Side chains at the interface of a nanobody and a PhnB-like protein

The target is a bacterial PhnB-like domain-containing protein: MQLVAYLLFDGNAEEAFDFYARCLGGKVTRLSRFGEAPPEMPMPPEMRDKVMHIRLEVGDAVLMASDAMSSMGPYEPIKSCSVAIQLDAPAEAERIFHALAEGGTVQMPIGETFWSARFGMLVDRYGVPWMVNCPPAQ

The starting binder is a nanobody of 118 residues: EVQLVESGGGLVQPGGSLTLSCAASGFTEFGIWMAWYRQAPGKKRELVAGVLLGFYEEYMDSVKGRFTISRDNAKNSVYLQMNSLRAEDTAVYYCAALPFESPKKLYWGQGTLVTVSS

The predicted pose of the binder on its target:
Amino acid sequence: MQLVAYLLFDGNAEEAFDFYARCLGGKVTRLSRFGEAPPEMPMPPEMRDKVMHIRLEVGDAVLMASDAMSSMGPYEPIKSCSVAIQLDAPAEAERIFHALAEGGTVQMPIGETFWSARFGMLVDRYGVPWMVNCPPAQ
Amino acid sequence: EVQLVESGGGLVQPGGSLTLSCAASGFTEFGIWMAWYRQAPGKKRELVAGVLLGFYEEYMDSVKGRFTISRDNAKNSVYLQMNSLRAEDTAVYYCAALPFESPKKLYWGQGTLVTVSS
Repeated sequence: MQLVAYLLFDGNAEEAFDFYARCLGGKVTRLSRFGEAPPEMPMPPEMRDKVMHIRLEVGDAVLMASDAMSSMGPYEPIKSCSVAIQLDAPAEAERIFHALAEGGTVQMPIGETFWSARFGMLVDRYGVPWMVNCPPAQ
Repeated sequence: EVQLVESGGGLVQPGGSLTLSCAASGFTEFGIWMAWYRQAPGKKRELVAGVLLGFYEEYMDSVKGRFTISRDNAKNSVYLQMNSLRAEDTAVYYCAALPFESPKKLYWGQGTLVTVSS
């Protein structure tokens, strides 16, 4: 069993995932667009260039997304949910936090806490909330 | 290998009900699109109902309110509940899936015959 977050974006999933691949040192391993779907599948013409499915791999970790279809109603931002990144290197945690935060909003600046060598919270430029955590070495 | 196995077809009187089942195997992840199509004699195959990403449902107009598509992710199965059946619903019903691994090719089952007749 594997738990994987599946995100919906407002038409910019590909740009977001390319950004995450750079920030996290990962790789986009799957990308398909609605216009590449078989003709038997009903597709609105305006969705032709939008992402039907995209997958990011960072080591063994996986993140997935689609662009929301207009038939799903108005796009709703991600609320009361965050993607948590846990890693062991404080310098790398700071780098990743600041990279993801570019163009976004810092909710809690990354820094040392009572139980963590580095912890920070942000919402990125695509509206995805993140937490970055580097636990104490020992 | 992706495989789709339909069941639940048969003979039913007008106004009756049937439940079609489709068991899918060979996916490493659940399918992006899973749907029921039908083909009546002398007609083109047409979409009846589909589910995108496990939650967005699409229905042809003539079955809205009578048919319900549903999905059991634990069994990797999709169902079509058909109520208030009419003679015009007589067709071979096909399960189709678009797996994540092969997003450009629909996979098809062998079909199950539904006959609605007095």

All structures and binding outcomes here are computed predictions, with no measurements behind them. Residues are numbered sequentially along each chain, not by an antibody scheme.

The starting design sits on a methionine-rich surface. Its CDR1 loop places I32 against target M52 and W33 against target M41 and P42, while E29 forms salt bridges with target R30 and R55. CDR2 meets target Y6, M69, S71 and M72, and CDR3 reaches from target H53 to P38 and E40. The binder's framework adds Y37 and W108 at target E40, and L47 at target P42. Each trial alters the best design so far, the incumbent, and is compared with it.

Trial 1. Are T28W and I32L, both in CDR1, likely to be harmful to binding?

Result: No, they are predicted to be neutral, and the starting design stays. Binder T28 only grazes target R30, and tryptophan finds no lasting partner. Leucine at 32 rests on target M52 as isoleucine does, apparently a like-for-like hydrophobic exchange.

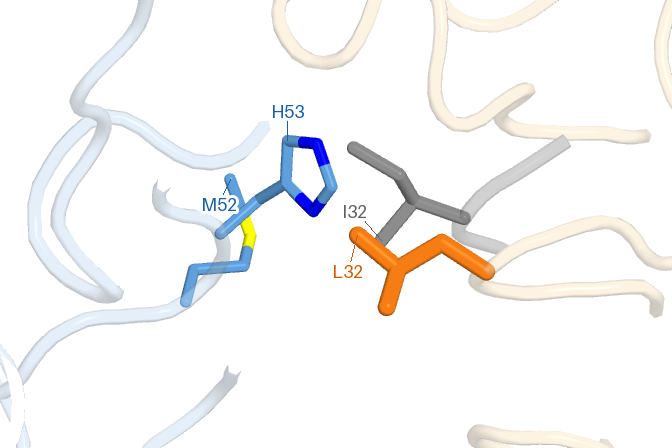
I32L beside target M52 and H53, with the old side chain gray, the new one orange and target residues blue. Dashes in these pictures mark polar contacts in a single prediction; the text goes by what most predictions agree on, which may be fewer bonds.

Trial 2. What do Y56R and L106R do to binding?

Result: They weaken predicted binding and are dropped. In the incumbent, Y56 hydrogen-bonds to target S71 and lies against M72, while binder L106 covers target P38 and E40. The variant cannot be placed reliably, so its contacts are unknown; charged side chains may suit these packing roles poorly.

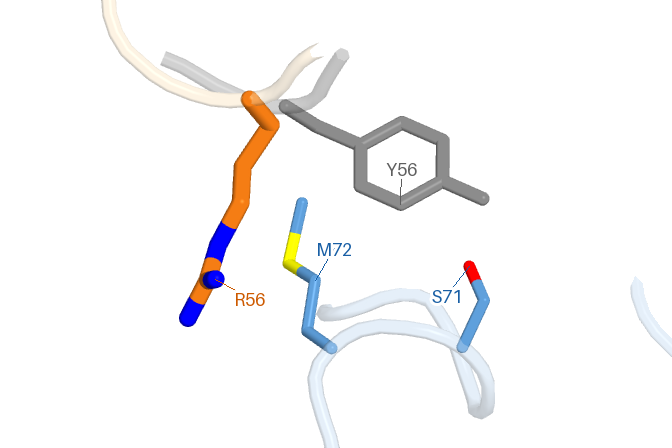
Y56R, overlaid on the incumbent's pose, with target S71 and M72.

Trial 3. How would L52F and G54T, in CDR2, change the binder's engagement with the target?

Result: They strengthen modelled engagement, and both are carried forward. Binder L52 touches only target M69, whereas phenylalanine also reaches F34, M41, S66 and M72. Binder F55 gains target L8 too. An aromatic ring among flexible methionines is a plausible cause, since position 54 has no steady contact before or after, but the substitutions are not tested separately.

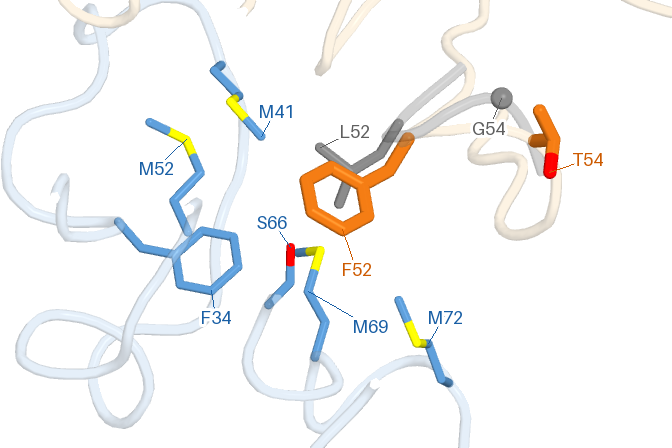
L52F and G54T with target F34, M41, M52, S66, M69 and M72.

Trial 4. Hypothetically, would E57T and F100L make this binder worse at binding the target or better?

Result: Better, by prediction, and both join the incumbent. Binder position 57 stays off the target. In CDR3, leucine at 100 keeps target H53 and trades Y6 for M64. Binder F30 takes up target Y6, binder Y56 gains target M69, and binder P103 moves from target S32 to M52. The smaller leucine may let the loops settle more closely.

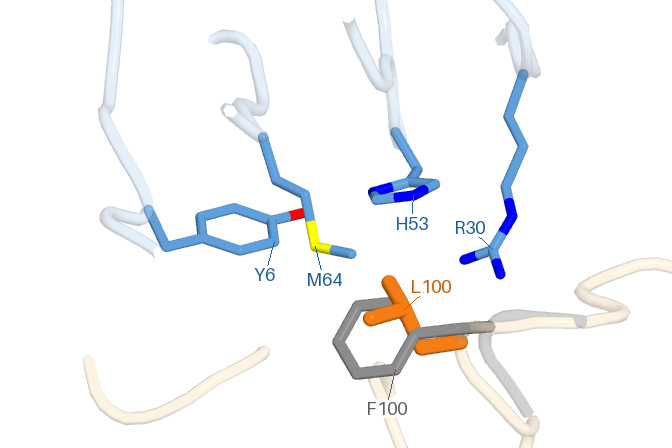
F100L with target Y6, R30, H53 and M64.

Trial 5. Do G31L and K104R compromise binding?

Result: Yes, predicted binding is compromised, so neither is kept. Local contacts do not explain it: binder position 31 still has no steady partner, and 104 still brushes target P38. Elsewhere, binder E101 replaces E29 at target R30, binder E58 takes over Y56's hydrogen bond to target S71, and binder F30 leaves target Y6. Losing a flexible glycine might reshape CDR1.

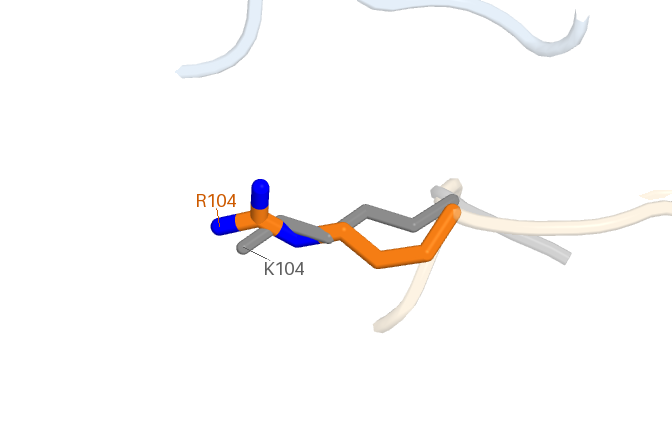
K104R, with no target residue near enough to be drawn.

Trial 6. Could Y56Q and P103V weaken the interaction with the target?

Result: Yes, they are expected to weaken it, and the incumbent stands. Glutamine keeps target M69 and M72 and adds A68, but loses the S71 hydrogen bond. Valine adds target S32 to proline's M52 contact, while binder F30 and F52 lose packing. The missing tyrosine may loosen CDR2.

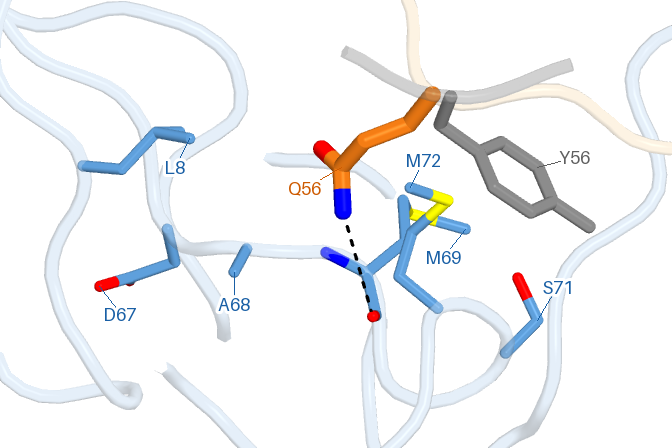
Y56Q with target L8, D67, A68, M69, S71 and M72.

Trial 7. Are I32T and L100F likely to be harmful to binding?

Result: Yes, the predicted harm is large, and both are discarded. The smaller, polar threonine gives up isoleucine's hold on target M52 and H53. Phenylalanine at 100 keeps target H53 but loses M64, and binder F30 leaves target Y6. This undoes some of trial 4's packing, so both substitutions may contribute.

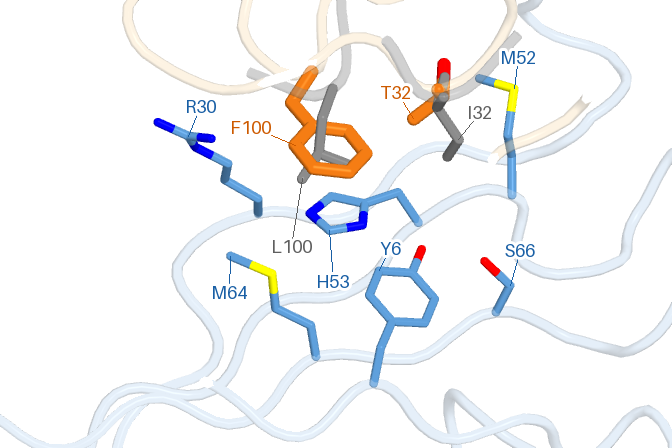
L100F and I32T with target Y6, R30, M52, H53, M64 and S66.

Trial 8. What do F55Y and K105R do to binding?

Result: Nothing notable; computed binding holds steady, and the incumbent remains. Either ring at binder position 55 lies against target L8, and either basic side chain at 105 merely skims target P38. Both positions seem to tolerate conservative changes.

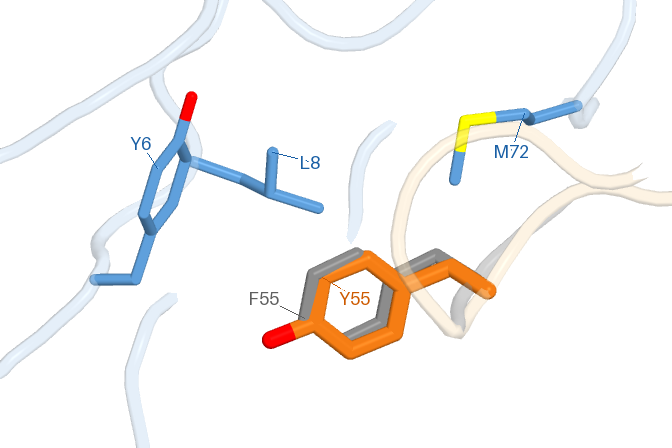
F55Y with target Y6, L8 and M72.

Trial 9. How would F52L and L100K change the binder's engagement with the target?

Result: They greatly weaken predicted engagement and are dropped. The variant has no dependable pose. It removes the ring that meets target F34, M41, M52, S66 and M69, and puts a charge where leucine meets target H53 and M64. Either could disrupt the hydrophobic packing.

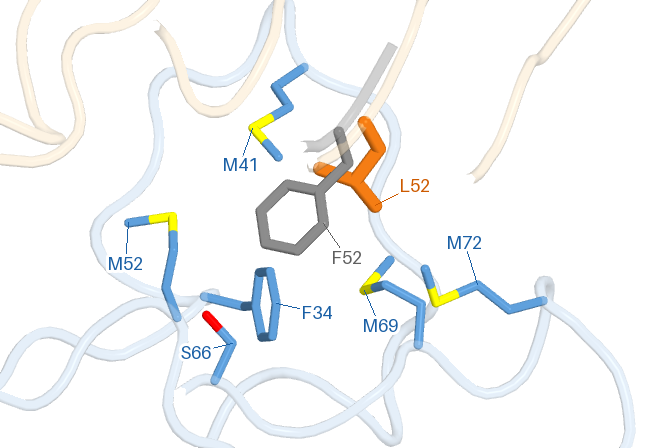
F52L with target F34, M41, M52, S66, M69 and M72.

Trial 10. Would E29K and Y56F make this binder worse at binding the target or better?

Result: Worse, as modelled, so neither is kept. Reversing the charge at binder position 29 ends its salt bridge with target R30, which pairs with binder E101 instead. Phenylalanine at 56 lacks the hydroxyl for target S71 and leaves M69, lying against L8 and M72. Either lost polar link could matter.

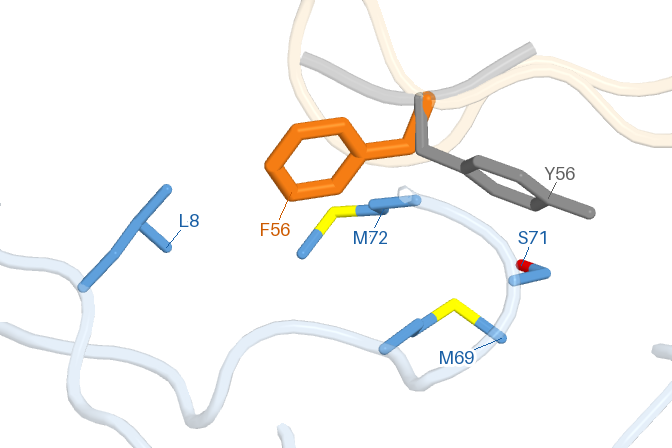
Y56F with target L8, M69, S71 and M72.

Trial 11. Do E29L and L106R compromise binding?

Result: Yes, predicted binding is severely compromised, and the incumbent stays. Leucine cannot form binder E29's salt bridge with target R30, and arginine replaces a compact hydrophobic contact with target P38 and E40. As in trial 2, no reliable pose emerges, which casts suspicion on the shared L106R despite the nearby acidic target E40.

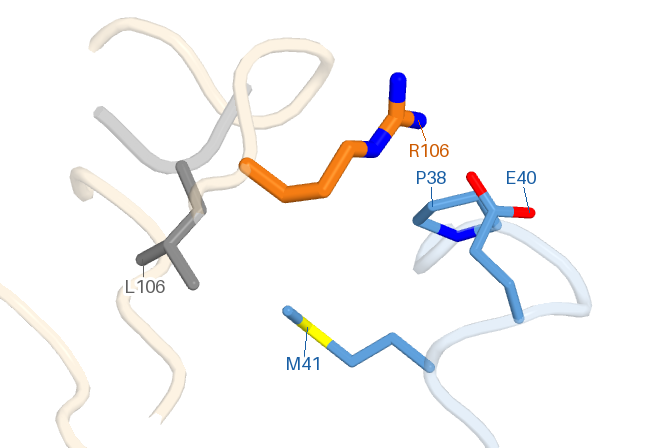
L106R with target P38, E40 and M41.

Trial 12. Could Y56D and K104R weaken the interaction with the target?

Result: Yes, they are expected to weaken it greatly, and both are discarded. Aspartate retains target M69 and M72 but loses S71, and binder F30, F52 and F55 all shed packing. Arginine at 104 goes from brushing target P38 to a salt bridge with E36, apparently too little to offset a charge beside the methionines.

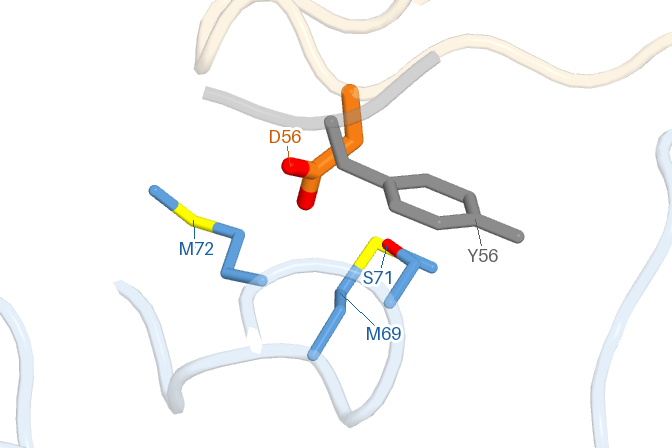
Y56D with target M69, S71 and M72.

Trial 13. Are Y56S and E101W likely to be harmful to binding?

Result: Yes, they are predicted to be very harmful and are dropped. The small serine keeps only target M72, losing M69 and S71. Where binder E101 hardly meets target R30, tryptophan covers R30, H53 and M64, but binder E29 loses its salt bridge and binder F30 leaves target Y6. The added bulk may displace CDR1.

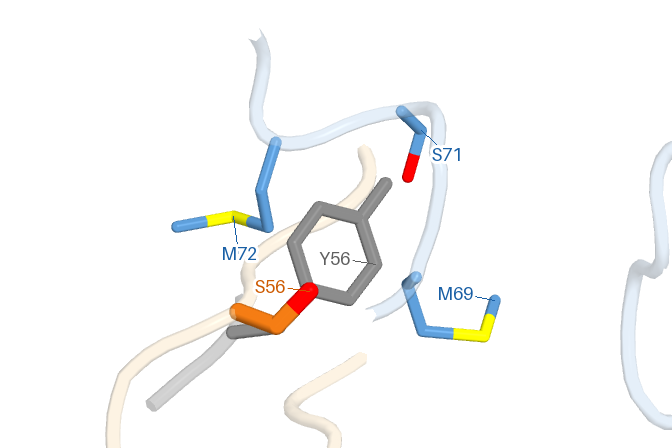
Y56S with target M69, S71 and M72.

Trial 14. What do Y56R and P103V do to binding?

Result: They weaken computed binding, leaving the incumbent in place. Arginine hydrogen-bonds to the backbone of target S71 and keeps M72, but lacks tyrosine's packing against M69 and S71. Valine again adds target S32 alongside M52. A hydrogen bond alone seems not to replace the tyrosine.

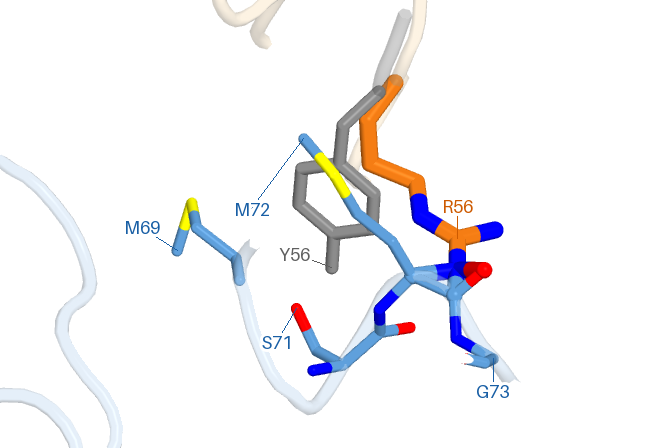
Y56R with target M69, S71, M72 and G73.

Trial 15. How would E58Q and L98I change the binder's engagement with the target?

Result: They strengthen predicted engagement, and both are carried forward. In CDR3, isoleucine at 98 keeps target P38 and exchanges M52 for M41. Binder position 58 only grazes target P42 either way. Binder Y56 gains a hydrogen bond to the backbone of target S71, and binder P103 regains target S32, though binder F52 leaves target S66. The altered branching, the removed charge or both may help.

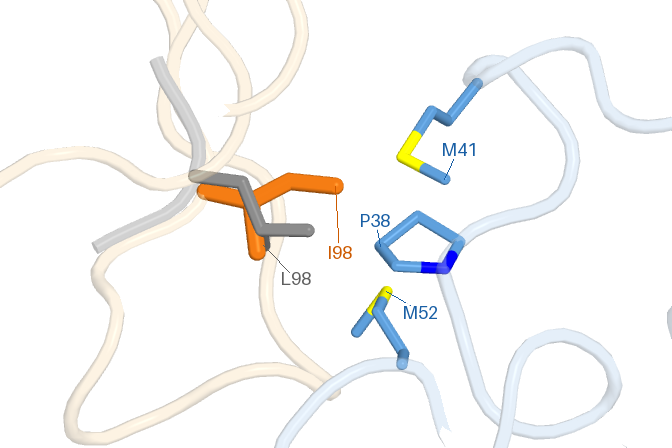
L98I with target P38, M41 and M52.

Trial 16. Hypothetically, would Y56T and Q58W make this binder worse at binding the target or better?

Result: Worse, by prediction, so the incumbent stands. Threonine touches target M69 and M72 but loses tyrosine's hydrogen bonding to S71, and binder F52 slips off target M72. Tryptophan turns a glancing contact with target P42 into packing, seemingly without making up the loss.

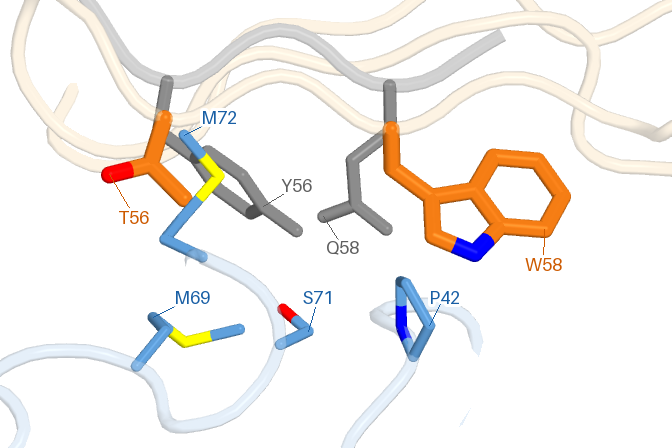
Y56T and Q58W with target P42, M69, S71 and M72.

Trial 17. Do P103V and K105R compromise binding?

Result: No, predicted binding is intact and about the same, and the incumbent remains. Valine adds target M52 to proline's S32 contact, while binder position 105 still skims target P38. This suggests that replacing Y56 drives the losses in trials 6 and 14, although those use an earlier incumbent.

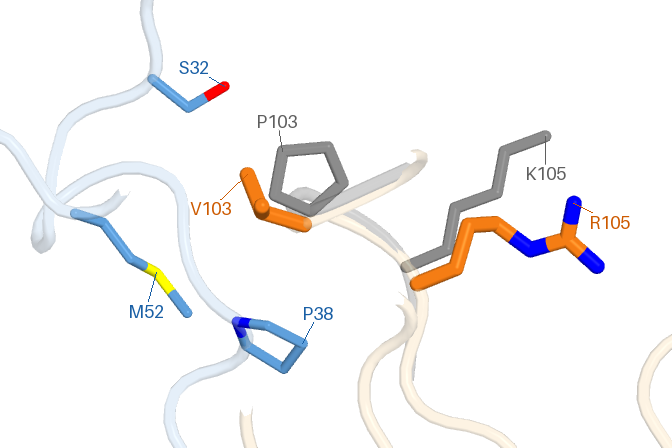
P103V and K105R with target S32, P38 and M52.

Trial 18. Could W33F and I98V weaken the interaction with the target?

Result: Yes, they are expected to weaken it, and neither is kept. Phenylalanine at 33 meets target M41 and P42 as tryptophan does, but with a smaller ring. Valine at 98 keeps target P38 and no longer reaches M41. Thinner packing around that methionine is a plausible cause.

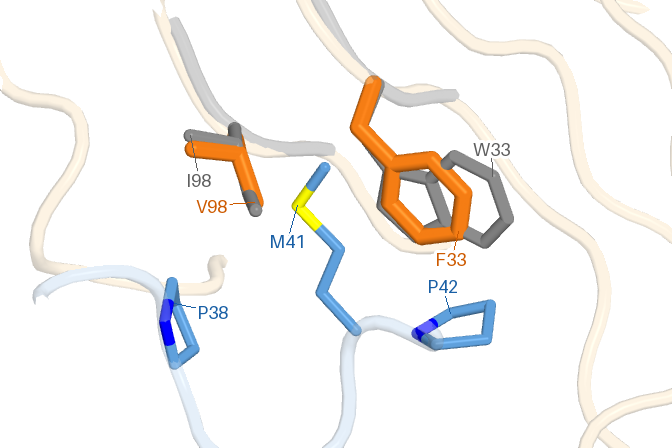
I98V and W33F with target P38, M41 and P42.

The best design overall comes from trial 15 and carries L52F, G54T, E57T, E58Q, L98I and F100L. Its predicted binding is far better than the starting design's, with moderate confidence in the modelled interface.

Its sequence is: EVQLVESGGGLVQPGGSLTLSCAASGFTEFGIWMAWYRQAPGKKRELVAGVFLTFYTQYMDSVKGRFTISRDNAKNSVYLQMNSLRAEDTAVYYCAAIPLESPKKLYWGQGTLVTVSS

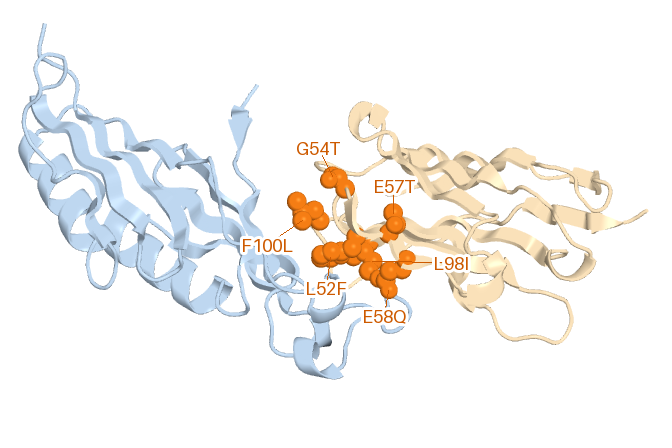
The final complex, with the target pale blue, the binder pale orange and side chains that differ from the start as orange spheres.

Against this target, the predictions favor well-fitted hydrophobic side chains on the methionines, supported by polar links. In CDR2 they favor phenylalanine at 52, among target F34, M41, M52, M69 and M72, and tyrosine at 56, which combines packing with hydrogen bonding to target S71. In CDR1 they favor isoleucine or leucine at 32 for target M52, tryptophan at 33 for target M41 and P42, and glutamate at 29 for target R30. In CDR3 they favor isoleucine at 98 for target P38 and M41, leucine at 100 for target H53, and leucine at 106 for target P38 and E40. The binder's framework contacts through Y37, L47 and W108 persist but are untested.

The predictions disfavor replacing binder Y56, placing a positive charge at binder positions 29, 100 or 106, and shrinking the side chains at 32, 33, 52 or 98. Binder positions 55, 103 and 105 appear to tolerate modest changes, while new contacts at 58, 101 or 104 do not rescue designs lacking Y56. Because the substitutions come in pairs, each single-position preference remains an inference.